# Designing a minibinder against Mini-ribonuclease 3

Target, Mini-ribonuclease 3: MDLHELDLILGGEGEVDPKEISPLGLAYIGDAVYEMFVRLTVLTDGNAPVNRLHKKAKDLVNAKAQAQMYFRIAEELTEEEASVFRRGRNAKSFTTPKNADLMDYRHATGLEALFGYLYLKGEKQRAISLFSLGMADIIKK

Starting binder: HMSREELKARIEKLFADFDEYIEKGEAPEAQDAIIQILDLLDGLQMLGDDPATKRAYKATEARIQELEAILKKLQ

The two are predicted to dock like this:
């Protein structure tokens, strides 16, 4: 299935409106979107055994890394984008990971909600641009 | 943009407001105070990585976790 077929499925009868999805629902999708961007970055940065690719990706998708990513891009967000981030950051969770800093977890949830929102809204190029901006300092030598 | 001292002062007032809201049983208002503190905490992080700012961030973060636990018991 290519991306055009997926877009048609999402845009068919009963199309999902991203503004009607809860912040945690947006973060649910955004987790997958962000992971895909990270994995593509790690893969194209250099050929390596798959176990090393997994380690590199894990270092970039953990809550602390995502929180730091948010602060690198925060001033580039539109008011709409910042609002989506805040909804995810402020969302209540009944389960908080014990081995993660609570504020890192909150910011990671906000970042994932933002990327989920942009992806579902069809603004994939905007999502890629923000991701690339935030990764520029990490990737450069 | 607000200075570190201005951010800290507003955070302290919101902590005091939270305590009053809890004493009055006003959970929605206490919840809103936490949200405002979160915005100000992000402001502290945006000021930079100097030691004084990092200390203020960490102290505020620790107090937010305590407030979240208190508010969770009311819900």
């Amino acid at each position: 299935m290519d991306l055009h077929e997926l877009d048609l499925i999402l845009g068919g009868e009963g199309e999902v409106d991203p503004k009607e999805i809860s912040p945690l629902g947006l973060a649910y999708i955004g987790d997958a979107v962000y992971e895909m961007f990270v994995r593509l970055t790690v893969l194209t940065d250099g050929n390596a055994p798959v176990n090393r690719l997994h380690k590199k990706a894990k270092d970039l998708v953990n809550a602390k890394a995502q929180a730091q990513m948010y602060f690198r891009i925060a001033e580039e967000l539109t008011e709409e984008e910042a609002s989506v981030f805040r909804r995810g950051r402020n969302a209540k969770s009944f389960t908080t990971p014990k081995n993660a800093d609570l504020m890192d977890y909150r910011h990671a949830t906000g970042l994932e909600a933002l990327f989920g929102y942009l992806y579902l809204k069809g603004e994939k190029q905007r999502a890629i641009s923000l991701f690339s901006l935030g990764m520029a300092d990490i990737i450069k030598k | 943009h607000m200075s570190r001292e201005e951010l800290k002062a507003r955070i302290e007032k919101l902590f005091a407001d939270f305590d009053e809201y809890i004493e009055k049983g006003e959970a929605p208002e206490a919840q809103d105070a936490i949200i405002q503190i979160l915005d100000l905490l992000d402001g502290l992080q945006m000021l930079g990585d100097d030691p004084a700012t990092k200390r203020a961030y960490k102290a505020t973060e620790a107090r937010i976790q305590e407030l979240e636990a208190i508010l969770k018991k009311l819900q």

All structures and all shifts in binding described here were computed, and none was checked by experiment.

## Helix 2 facing the target's Met103 and Arg89

Round 1 made the change Leu38Phe in the binder's helix 2, where the leucine rested against the target's Met103. Computed binding went down sharply. The variant could not be placed reliably on the target, which suggests that a rigid aromatic ring fitted this space poorly.

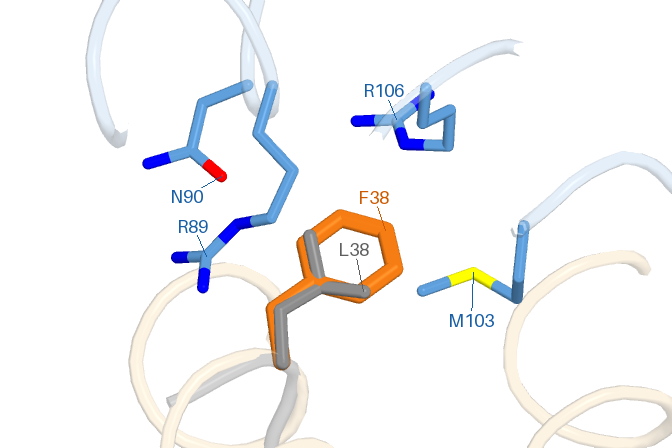
Leu38Phe, with the old side chain in gray, the new one in orange and the target's Arg89, Asn90, Met103 and Arg106 in blue. Throughout, dashed lines are the polar contacts of just the one model drawn; the text goes by what most predictions agree on, which may be fewer bonds.

Round 2 changed the same leucine beside the target's Met103, this time as Leu38Met. It came out ahead in the prediction and became the best design so far. The methionine kept the Met103 contact and also reached the target's Asn90. Being long, unbranched and flexible, it could probably follow a surface that a ring could not.

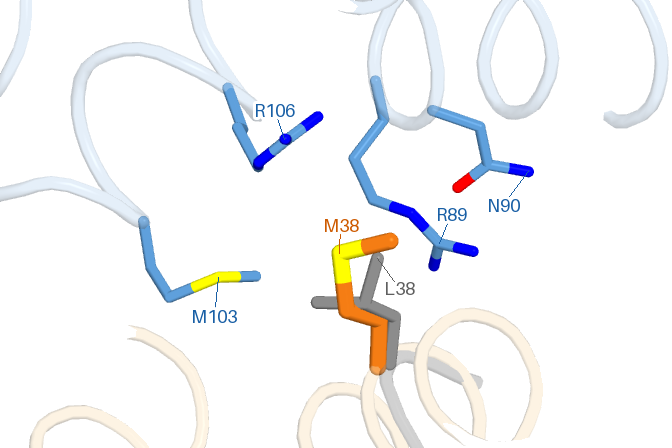
Leu38Met among the target's Arg89, Asn90, Met103 and Arg106.

Round 3 tried Asp39Tyr, replacing a helix 2 aspartate that formed a salt bridge with the target's Arg89. The predicted effect was strongly negative, and no dependable binding arrangement emerged. Tyrosine is neutral and much larger, so the lost charge pair, the added bulk or both may have been responsible.

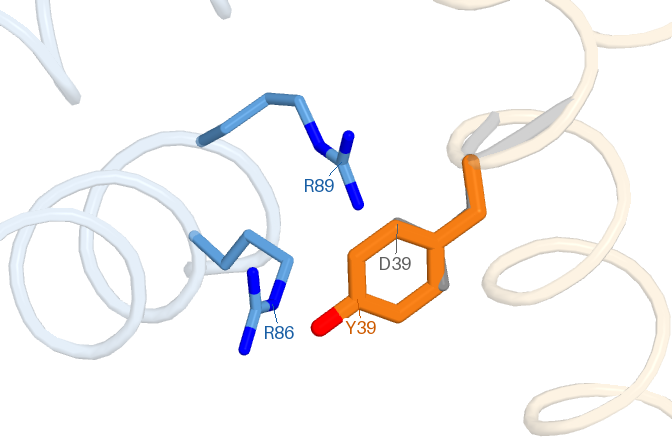
Asp39Tyr laid onto the earlier design's pose, near the target's Arg86 and Arg89.

Round 4 introduced Asp42Lys one turn further along. This aspartate touched the target's Phe71 and His107, hydrogen-bonded to that histidine and made another salt bridge to Arg89. The variant was expected to be a much weaker binder, and its position on the target was uncertain. Reversing the charge probably turned attraction to Arg89 into repulsion.

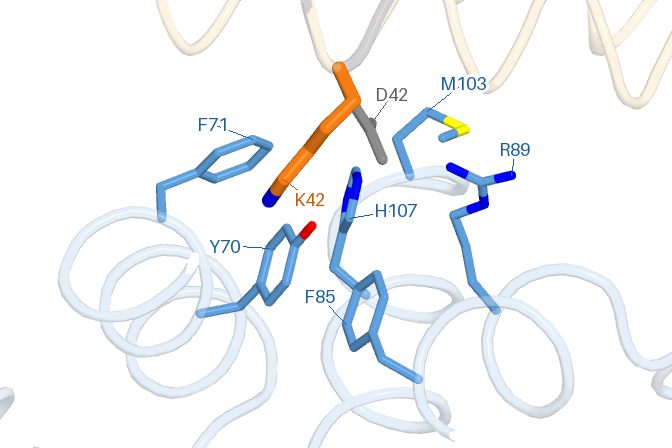
Asp42Lys overlaid on the earlier pose, with target residues including Phe71, Arg89 and His107.

## Helix 3 along the target's Leu102, Met103 and Arg106

Round 5 combined Ala56Arg/Gln65Glu in the binder's helix 3. Ala56 had no lasting contact with the target, while Gln65 lay against the target's Leu102. The pair came out behind in the prediction. Arg56 found no steady partner either, and Glu65 still touched Leu102, so the contacts did not explain the decline or show which change caused it.

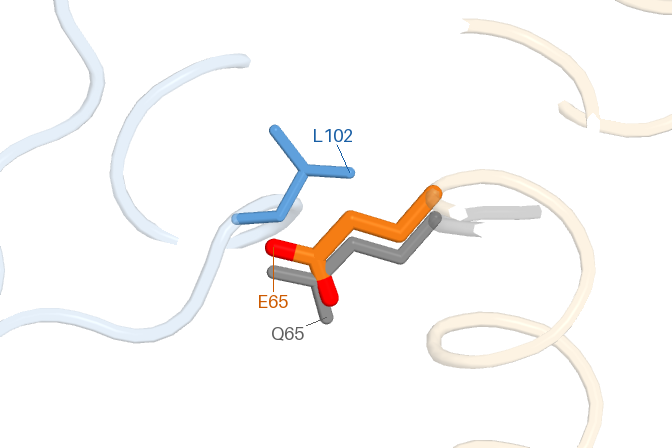
Gln65Glu beside the target's Leu102.

In round 6, Glu68Gln removed the charge from a helix 3 residue that was salt-bridged to the target's Arg106. Computed binding fell a long way. Gln68 made a hydrogen bond to the arginine instead, and elsewhere the binder's Met46 lost touch with the target's Ala74. Because glutamine is almost the same size and shape as glutamate, the negative charge itself seems to have mattered.

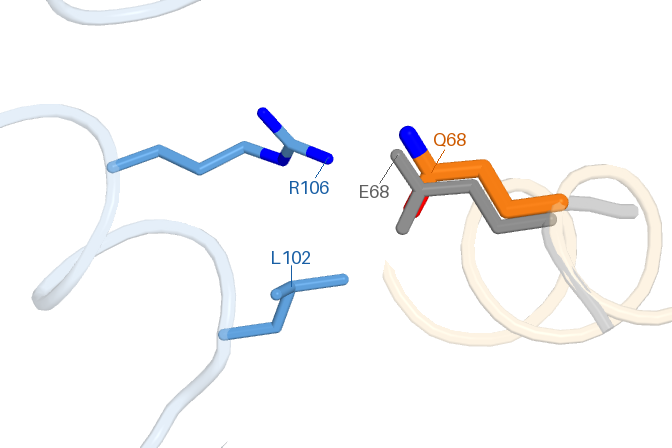
Glu68Gln with the target's Leu102 and Arg106.

Round 7 paired Tyr57Thr/Gln65Val, both in helix 3. Tyr57 only grazed the target's Met103 and His107, and Gln65 sat against its Leu102. Together the changes were predicted to be very harmful. Thr57 had no stable target contact, Val65 hardly reached Leu102, and the binder's Met38 came away from Met103. Shorter side chains may have loosened the packing across this patch, though the two effects could not be separated.

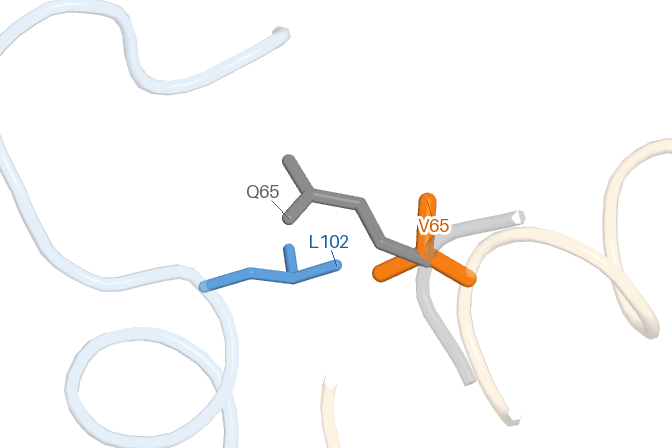
Gln65Val next to the target's Leu102.

Round 8 tested Glu61Tyr. This helix 3 glutamate leaned on the target's Met103 and hydrogen-bonded to its backbone, while sitting near the like charge of the target's Asp101. The variant came out far behind in the prediction, with no convincing bound structure. Any relief from charge repulsion was apparently outweighed, perhaps by the ring's bulk or by loss of the backbone hydrogen bond.

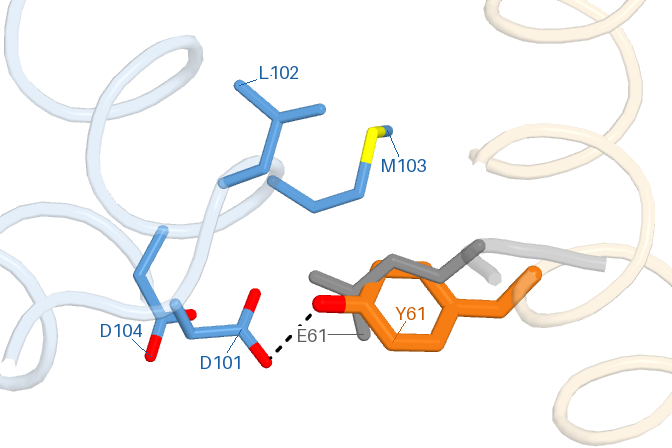
Glu61Tyr alongside the target's Asp101, Leu102, Met103 and Asp104.

## Helix 2 across the target's Phe71, Met103 and His107

Round 9 made Gln45Met in helix 2, where the glutamine lay against the target's Phe71. The change was predicted to be harmless but no real gain, and it was not kept. Met45 touched the same ring. The binder's Tyr57 settled onto the target's Met103, and the binder's Glu61 gained packing and a backbone hydrogen bond with the target's Leu102, all without clear benefit. Methionine and glutamine have similar length and flexibility, which may have mattered more here than polarity.

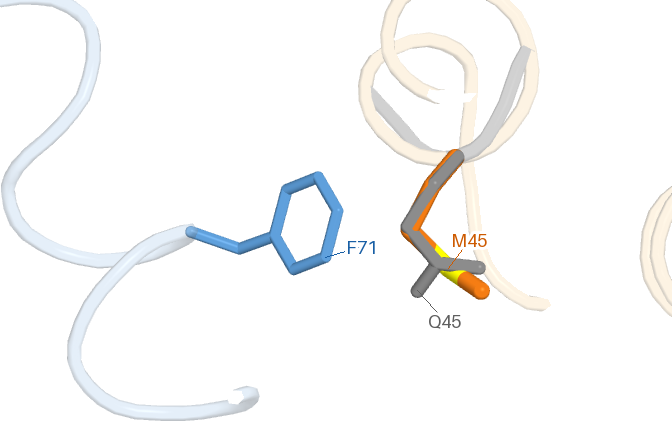
Gln45Met beside the target's Phe71.

Round 10 brought in Leu41Tyr, at a helix 2 leucine that contacted the target's Met103. Computed binding went up, and this variant, carrying Met38 and Tyr41, became the best design so far. The tyrosine touched both Met103 and the target's His107. Its longer, flat side chain probably covered more of this surface, and aromatic rings generally pair well with methionine and histidine.

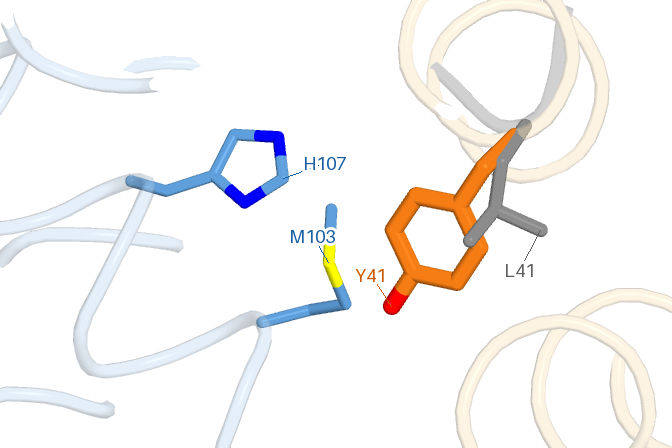
Leu41Tyr with the target's Met103 and His107.

Round 11 changed both helices with Asp42Tyr/Glu61Phe. Asp42 engaged the target's Phe71, Arg89 and His107, and Glu61 rested on its Met103. The predicted effect was large and negative, and the binder had no trustworthy placement. Each change put a bulky neutral ring in place of an acid. Both positions had already responded badly to single changes, so either could have been enough.

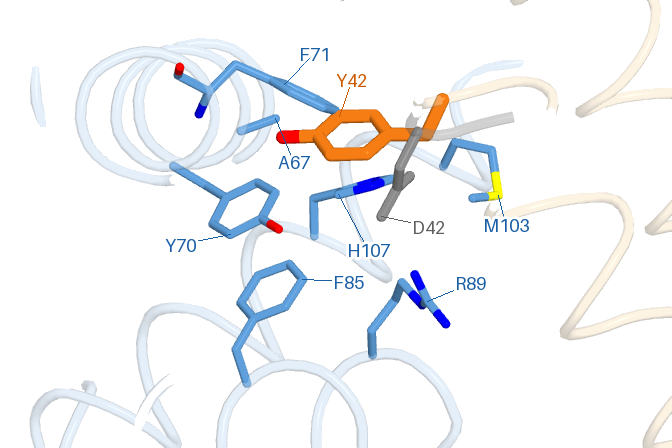
Asp42Tyr superimposed on the earlier pose, with target residues including Phe71, Arg89 and His107.

Round 12 tried Gln45Phe, swapping the glutamine beside the target's Phe71 for an aromatic residue. This design was expected to be a far weaker binder. Phe45 still touched Phe71, so the contacts offered no clear explanation. Since methionine had been tolerated, one possibility is that the position needed a slimmer, more adaptable side chain.

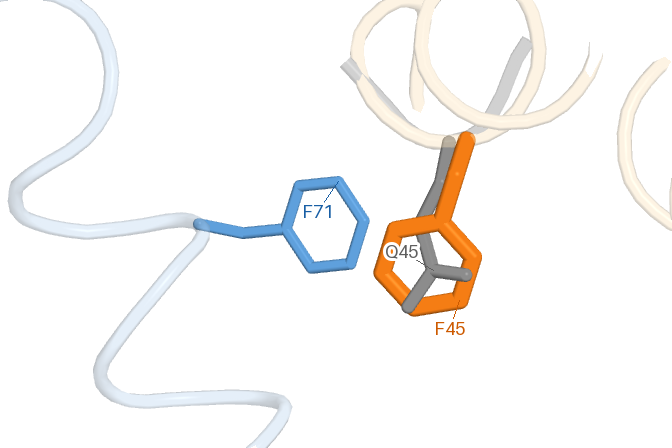
Gln45Phe next to the target's Phe71.

In round 13, Tyr41Ala left a methyl group in place of the side chain that spanned the target's Met103 and His107. Computed binding dropped steeply. Ala41 made no persistent contact, and the binder shifted on the target. With tyrosine ahead of leucine and alanine far behind tyrosine, a large side chain here seems to have helped seat the helix.

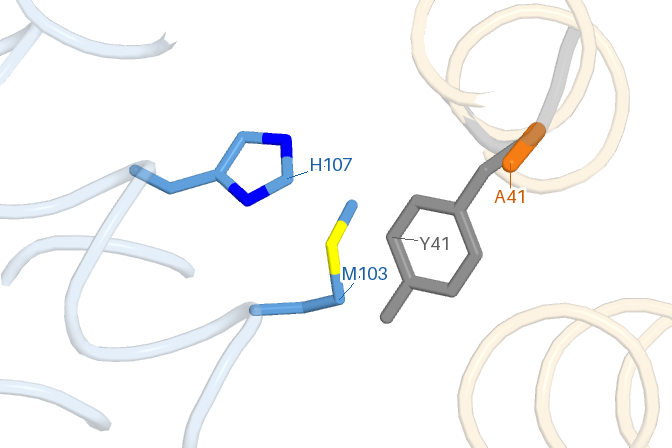
Tyr41Ala opposite the target's Met103 and His107.

Round 14 used Asp42Gly, removing the side chain that met the target's Phe71, Arg89 and His107. The change was predicted to be severely harmful, and no well-defined complex resulted. Glycine adds neither bulk nor positive charge, so this pointed to the value of the aspartate's own interactions, although glycine may also have destabilized the helix.

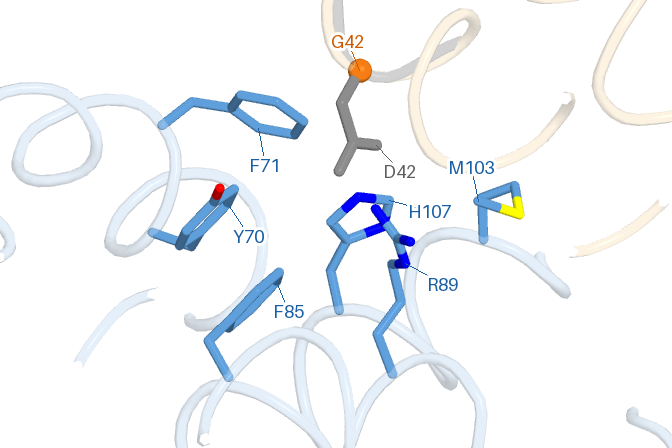
Asp42Gly placed on the earlier pose, with target residues including Phe71, Arg89 and His107.

## Around the target's Asn90 and its neighbors

Round 15 made Met38Ser, at the methionine lying against the target's Asn90 and Met103. In the prediction it fell far behind the best design so far. Ser38 formed a hydrogen bond with the target's Arg106 but gave up the methionine's packing. A small polar group apparently could not make up for a flexible hydrophobic chain filling the space.

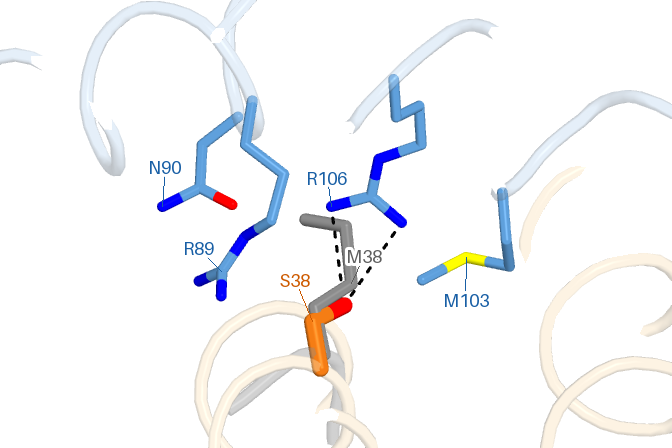
Met38Ser among the target's Arg89, Asn90, Met103 and Arg106.

Round 16 combined Ile35Asn/Lys72Glu. Ile35, in helix 2, touched the target's Asn90, whereas Lys72, in helix 3, had no regular partner on the target. Computed binding stayed about level, and neither change was carried forward. Asn35 still met Asn90, Glu72 remained unengaged, and the binder's Met38 traded its Asn90 contact for the target's Arg89. The interface seems to have rearranged a little without net gain.

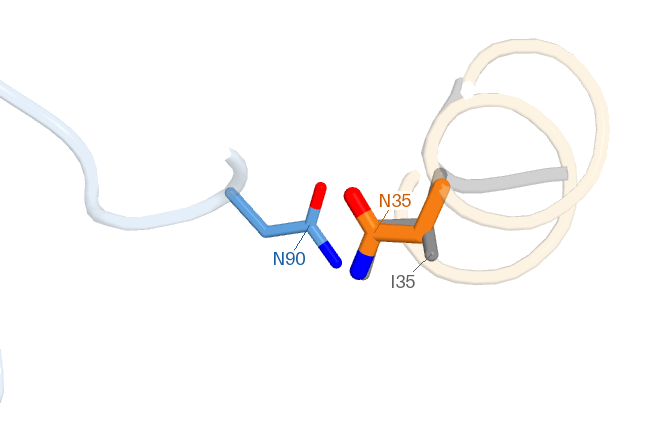
Ile35Asn beside the target's Asn90.

Round 17 paired Gln45Lys/Lys72Asp, changing the glutamine against the target's Phe71 and the same unpartnered lysine. The predicted effect was positive, and both changes joined the best design so far. Lys45 kept the Phe71 contact, presumably through its flexible hydrocarbon stem, while Asp72 formed a salt bridge with Lys92 in a target loop. That bridge is a plausible reason for the gain, and Glu72 had not formed it, but neither change was tested alone.

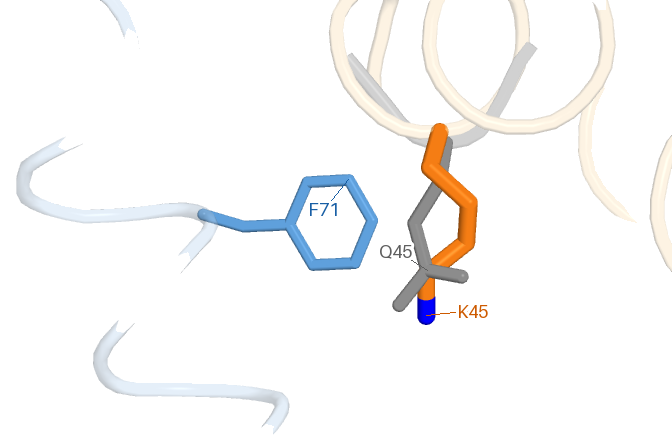
Gln45Lys with the target's Phe71.

Round 18 applied Ile35Asn by itself, again replacing the isoleucine next to the target's Asn90. The prediction was essentially unchanged, so isoleucine stayed. Asn35 preserved the contact, the binder's Gln31 gained a hydrogen bond to the target's Lys92, and the binder's Met38 again moved from Asn90 to the target's Arg89. Position 35 appeared to accept a polar or a hydrophobic residue of roughly this size.

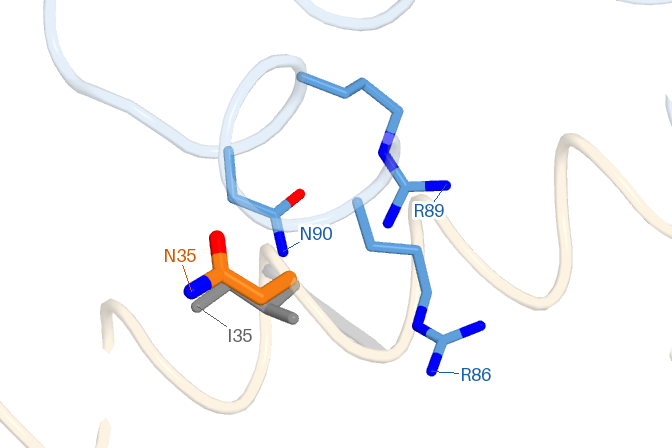
Ile35Asn near the target's Arg86, Arg89 and Asn90.

## The interface as a whole

The best design overall came from round 17 and carried Leu38Met/Leu41Tyr/Gln45Lys/Lys72Asp. It was expected to be a much stronger binder than the starting design, and its interface was modelled with confidence.

Final binder: HMSREELKARIEKLFADFDEYIEKGEAPEAQDAIIQIMDLYDGLKMLGDDPATKRAYKATEARIQELEAILDKLQ

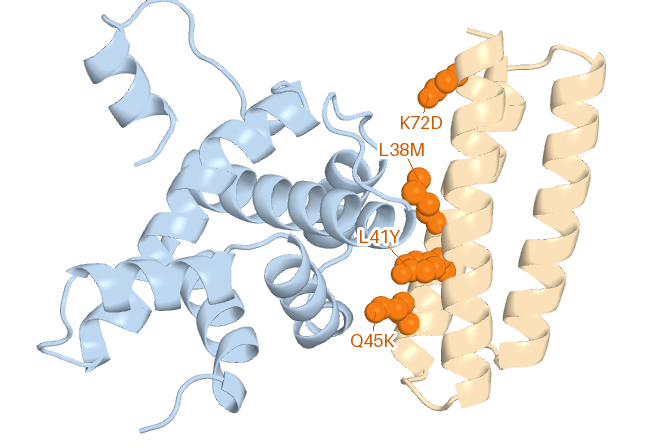
The whole final complex, with the target in pale blue, the binder in pale orange and the side chains that differ from the start as orange spheres.

The predictions favored a binder that surrounds the target's Met103 with well-fitted side chains. Position 38 did best with flexible methionine and position 41 with a tyrosine that also reached the target's His107, while the binder's Glu61 and Ile64 closed in from helix 3. Further out, the binder's Gln65 met the target's Leu102, and the binder's Met46, which was never varied, covered the target's Phe71, Ala74 and Glu75.

They also favored acids opposite the target's basic residues: Asp39 and Asp42 facing Arg89, Glu68 facing Arg106 and, less certainly, Asp72 facing Lys92. There was more freedom at binder position 35, which took isoleucine or asparagine, and at 45, which suited long, flexible side chains.

By these predictions, the things to avoid were aromatic rings at binder positions 38, 39, 45 and 61, small side chains at 38 and 41, and any loss of the negative charge at 39, 42 or 68.